# Mutating a minibinder against Cas2

The target is the CRISPR-associated endoribonuclease Cas2 from Aquificota: MAMKNWVIVYDISDNKNRLKVARILKTAGFHIQRSTFYITDMGKNQVEKLVDRLRPYLNEKTDRFFVYPVEDMEVAEGYFIKPWDIFVI

The starting design is a 67-residue minibinder: SKDEDIEELEELLIAFAKSNDEKIFSKVIDLISRINGKPLFGIDPDDEKISKIISEFLKIKKEIKKQ

The predicted pose of the binder on its target:
């Protein structure tokens, strides 16, 4: 199975659902910016399963959720090795 | 046209990377939705041009965080 890196960009209207989606995405990747996550080393089938876990929290009428592969793996890996919003001394 | 939309997306993503501005992000989402032709759940990553633009956005974010 070919492993890739991915970016997820989303806009979720319901605040509770948005928080739940962010919590799930944090187990798989890194929050880089407002409603944008970066995921490393995941096959397309694994990403599809992740999206399936998120579907109950996505409203087809109001929400947007997009997944794109990213091609510059070396730059992305250097950027996303650690969560940038958390420092532990 | 889609070519014009893709150029605008590149500019908006660069601006969003620098500012984290909610209004710019809203334009990014609207533009992605228009390019994909659907309002939801675009898991089909076949558009190579969008993927390259997003990769450039990541490079810009990395450079900004180094500052």

The binder's second and third helices lie across the target's β-sheet, covering V7, V9, F66 and Y68. The loop between these helices reaches toward target V47, L58 and F65, while helices 1 and 3 both meet target Q33.

All structures here are computed models, and the binding outcomes are predicted from them, not measured. Each variant is made from, and compared with, the best design so far.

## F16A

Binder F16, in helix 1, rests against target Q33 and R34. With alanine there, predicted affinity is about the same, and F16 stays. A16 only grazes Q33, while binder E22 gains a salt bridge to R34. The ring appears dispensable.

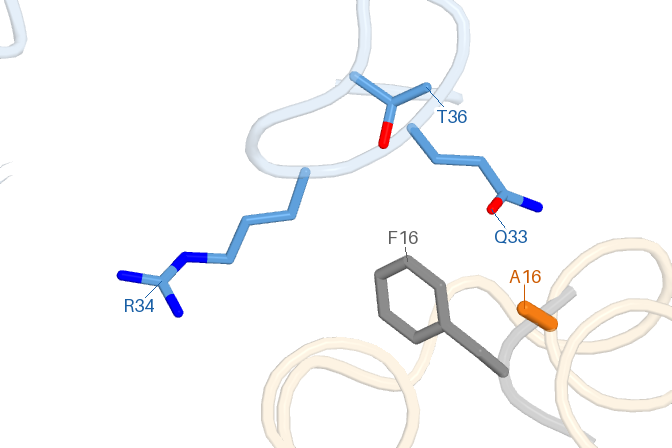
F16A beside target Q33 and R34, with the old side chain gray, the new one orange and target residues blue. Throughout, dashed lines are the polar contacts of just the one model drawn; the text counts only contacts that most of the models share.

## D44E

Binder D44, in the loop before helix 3, has no persistent target contact. Glutamate is predicted to improve binding and is carried forward. E44 lies against target F66, V67 and Y68 and forms a backbone-to-backbone hydrogen bond with V67. Since the charge is unchanged, the extra methylene probably helps the loop settle against this strand.

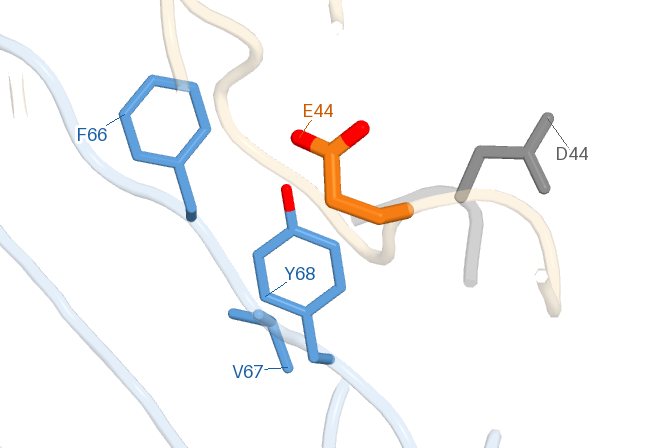
D44E with target F66, V67 and Y68.

## L58A

In helix 3, binder L58 nestles among target V7, Y38, V70 and M73. Predicted affinity falls sharply with alanine, so leucine is retained. The variant cannot be placed reliably on the target; a methyl group presumably leaves this hydrophobic patch unfilled.

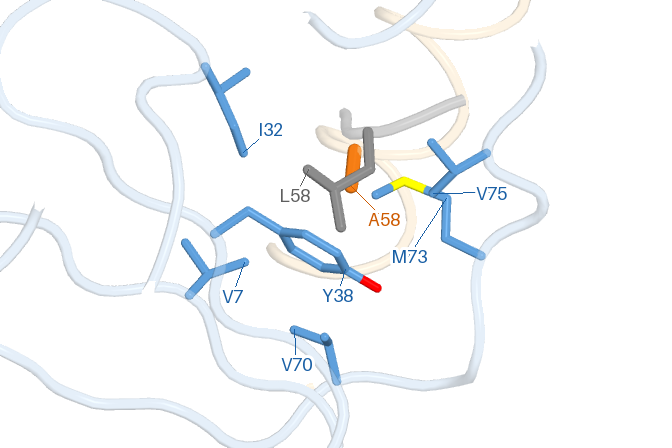
L58A among target V7, Y38, V70 and M73.

## K59R

Binder K59, also in helix 3, touches target M73. The arginine variant ranks about level and is set aside. R59 finds no lasting partner, suggesting that the lysine's contact contributes little.

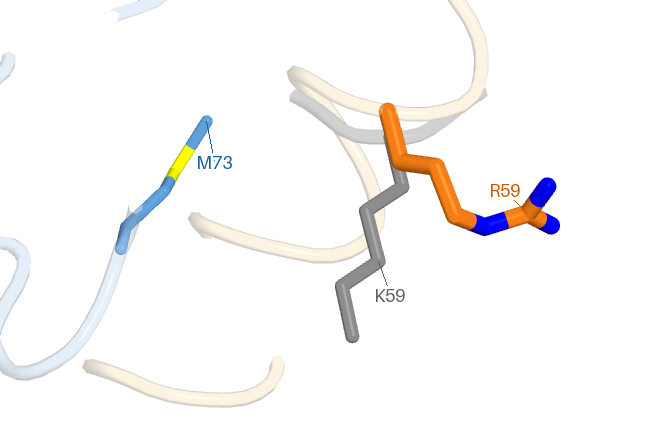
K59R near target M73.

## I43M

From the binder's loop, I43 contacts target W6, K44, V47, E48 and V67. Methionine leaves predicted binding essentially unchanged and is not adopted. It reaches the same residues, so either hydrophobic side chain seems to suit this surface.

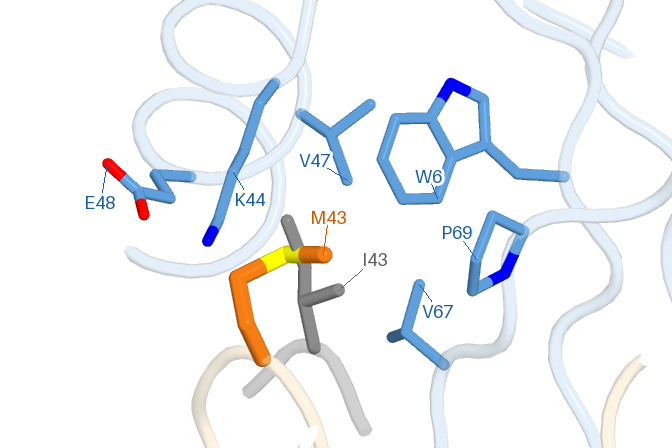
I43M with target W6, K44, V47, E48 and V67.

## D30G and I50Q

Binder D30, in helix 2, forms a salt bridge with target R64, and binder I50, in helix 3, leans on target Y68. The double mutant is expected to be a much weaker binder and is dropped. No convincing bound arrangement emerges. Glycine removes the charge and may loosen the helix, while glutamine puts a polar group into a hydrophobic contact, but their effects cannot be separated.

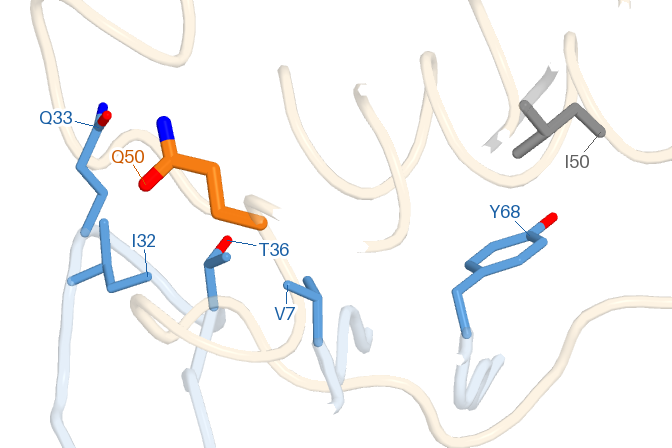
I50Q near target V7 and Y68, with the variant superimposed on the earlier design's pose.

## F57D

Binder F57, in helix 3, covers target I32, Q33 and T36. Aspartate is predicted to impair binding severely and is rejected. The modelled placement becomes uncertain, plausibly because a short carboxylate cannot replace the ring's surface and is costly to bury.

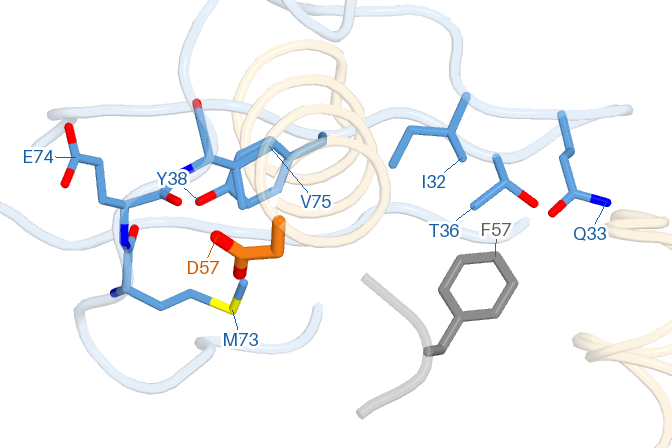
F57D overlaid on the earlier design's pose, beside target I32, Q33 and T36.

## I54F

Binder I54 points from helix 3 toward target V7 and Y68. With phenylalanine, predicted affinity rises, making this the best design so far. F54 keeps both partners and adds target V9, while binder S55 regains a hydrogen bond to the backbone of target E71. The larger ring likely fills spare room over the sheet.

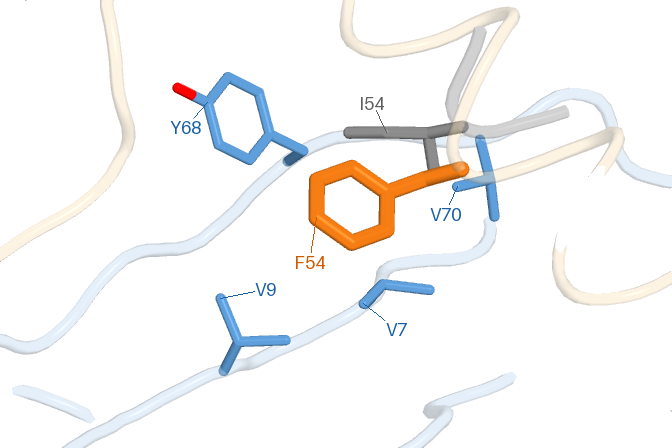
I54F with target V7, V9, Y68 and V70.

## F57Y and K66S

Binder F57 still lies on target I32, Q33 and T36, whereas binder K66, at the end of helix 3, has no regular partner. The variant ranks higher, and both mutations are kept. Y57 stays against I32 and T36 and hydrogen-bonds to Q33, as binder K61 loses its own bond to that glutamine. S66 remains unengaged. The added hydroxyl is a plausible explanation, but neither mutation is tested alone.

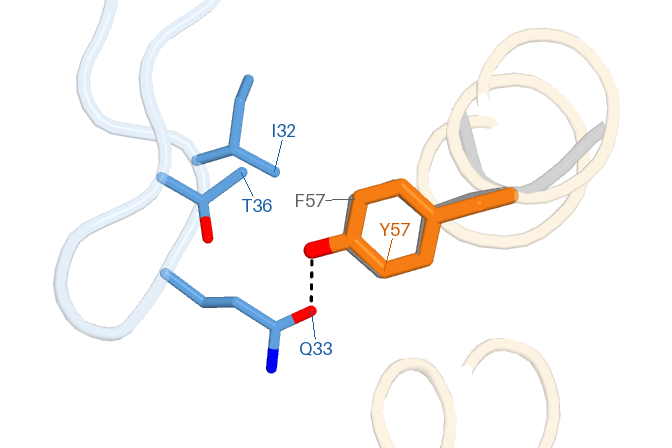
F57Y beside target I32, Q33 and T36.

## K62M

Binder K62, in helix 3, touches target Y79 and hydrogen-bonds to the backbone of target E74. Predicted affinity holds steady with methionine, and lysine remains. M62 instead meets target M73, A76 and F80, apparently an even trade of a polar contact for hydrophobic ones.

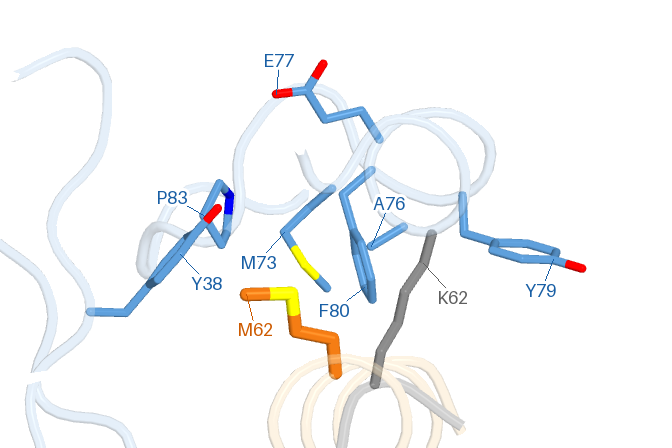
K62M with target M73, A76, Y79 and F80.

## E44L and K61N

Binder E44 now rests on target Y68, and binder K61, in helix 3, on target I32 and Q33. Together the mutations make no appreciable difference to predicted binding, and neither is kept. L44 contacts target F66 and Y68 and makes the backbone bond to V67, while N61 hydrogen-bonds to Q33. This fits the idea that packing matters more than charge at position 44, though the two changes could offset each other.

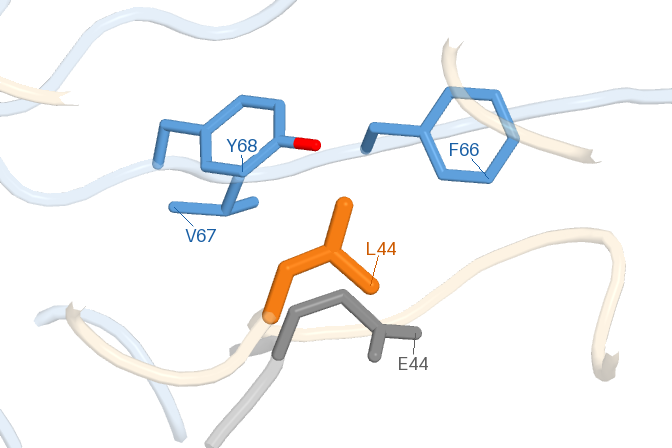
E44L alongside target F66, V67 and Y68.

## L40P

Binder loop residue L40 only brushes target F65 and F66. The proline variant is expected to be a stronger binder and becomes the best design so far. P40 has no stable target contact, although neighbouring F41 picks up target N59. The contacts do not readily explain the gain; proline may stiffen the loop in a favorable shape.

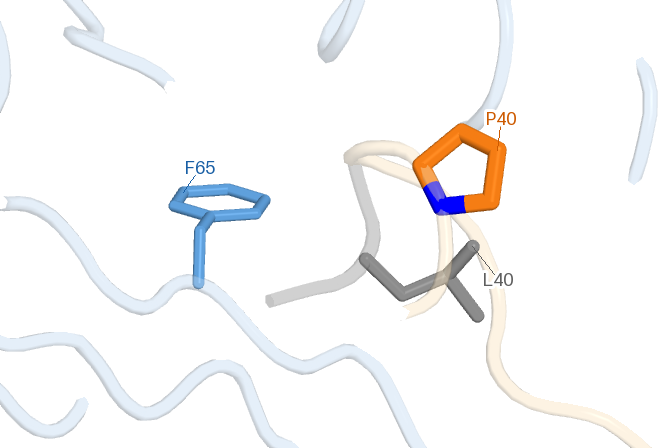
L40P near target F65.

## P39K and S55T

Binder P39, in the loop, has no consistent partner, while binder S55, in helix 3, touches target E71 and bonds to its backbone. The pair ranks about the same and is left behind. K39 scarcely reaches target F66, and T55 preserves serine's interactions, probably because both carry a hydroxyl.

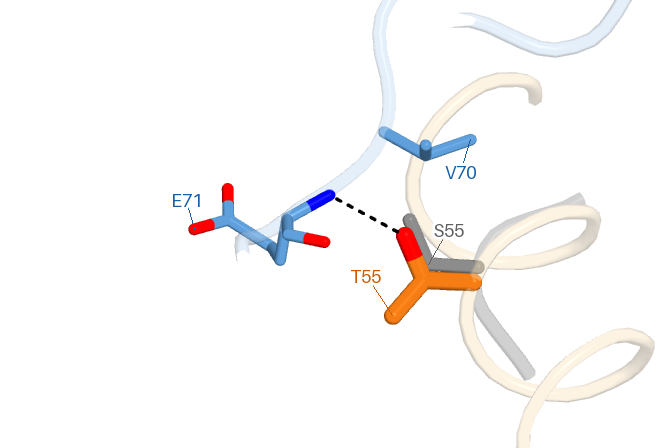
S55T with target V70 and E71.

## I32L

The binder's own I32, in helix 2, sits on target F66 and Y68. Leucine hardly moves predicted affinity, so isoleucine stays. L32 touches both rings too, suggesting some tolerance in side-chain branching.

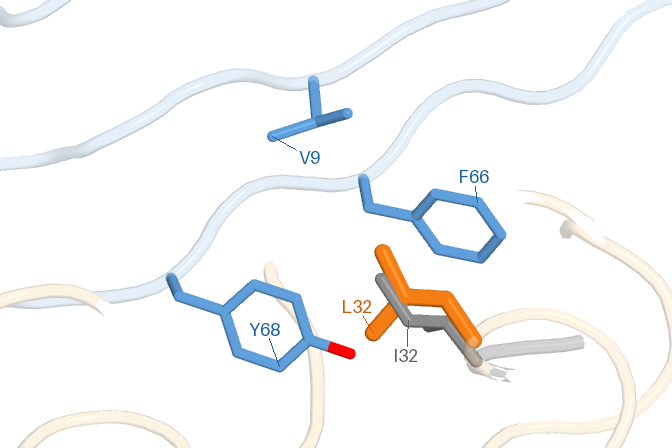
Binder I32L with target V9, F66 and Y68.

## F41W

In the binder's loop, F41 contacts target L58, N59, E60, D63 and F65, and its backbone bonds to target R55. Tryptophan is predicted to bind about equally well and is not taken forward. W41 keeps only L58 and E60, so the local contacts do not account for the tie.

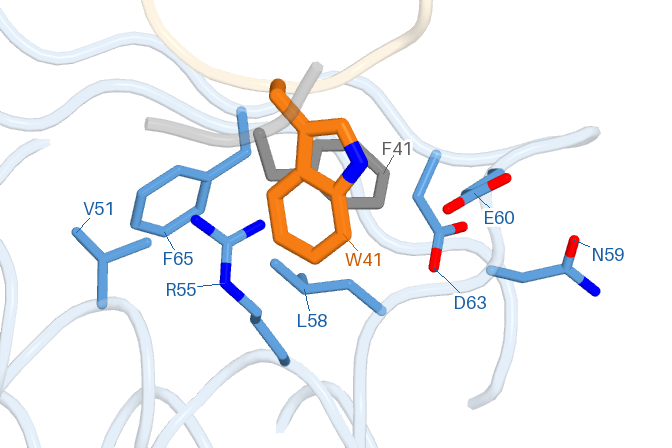
F41W among target R55, L58, N59, E60, D63 and F65.

## F16Y

Binder F16 lies against target Q33 and hydrogen-bonds to it through the binder backbone. Tyrosine leaves the ranking much as it was, and phenylalanine is retained. Y16 adds a hydrogen bond to the backbone of target R34, which may merely replace one to water.

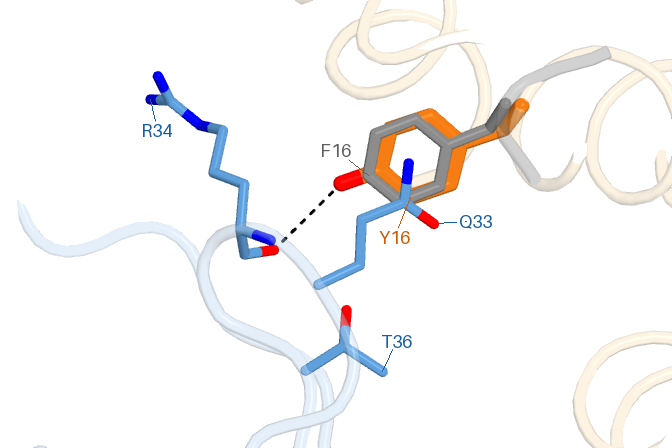
F16Y beside target Q33, R34 and T36.

## The final design and what Cas2 favors

The best design overall carries L40P, D44E, I54F, F57Y and K66S. It ranks far higher than the start, and its interface is modelled with confidence.

Its sequence is: SKDEDIEELEELLIAFAKSNDEKIFSKVIDLISRINGKPPFGIEPDDEKISKIFSEYLKIKKEIKSQ

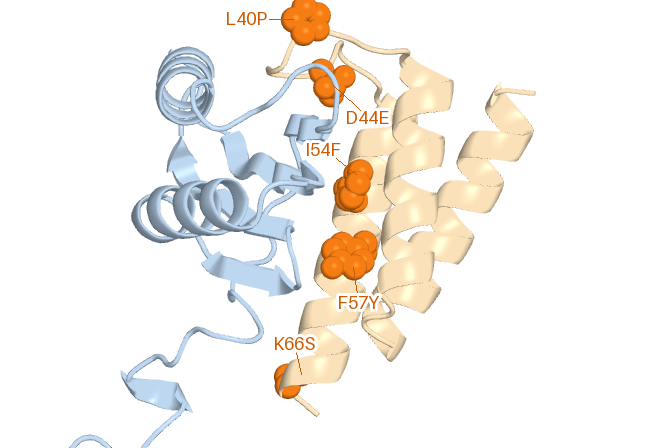
The final complex, with the target pale blue, the binder pale orange and side chains that differ from the start as orange spheres.

The predictions favor a hydrophobic face over the target's sheet, built from binder I29, I32, I50, F54 and L58. Position 54 prefers phenylalanine to isoleucine, and position 58 needs nonpolar bulk. Position 57 favors an aromatic ring beside target I32 and Q33, where tyrosine can also form a hydrogen bond.

In the binder's loop, they favor proline at 40, large hydrophobic residues at 41 and 43, and more packing surface at 44 than aspartate offers. Binder positions 16, 59 and 62 tolerate the substitutions tried, and an extra hydrogen bond need not raise predicted affinity.

The models argue against trimming binder L58, putting a short acidic residue at 57, or combining glycine at 30 with glutamine at 50.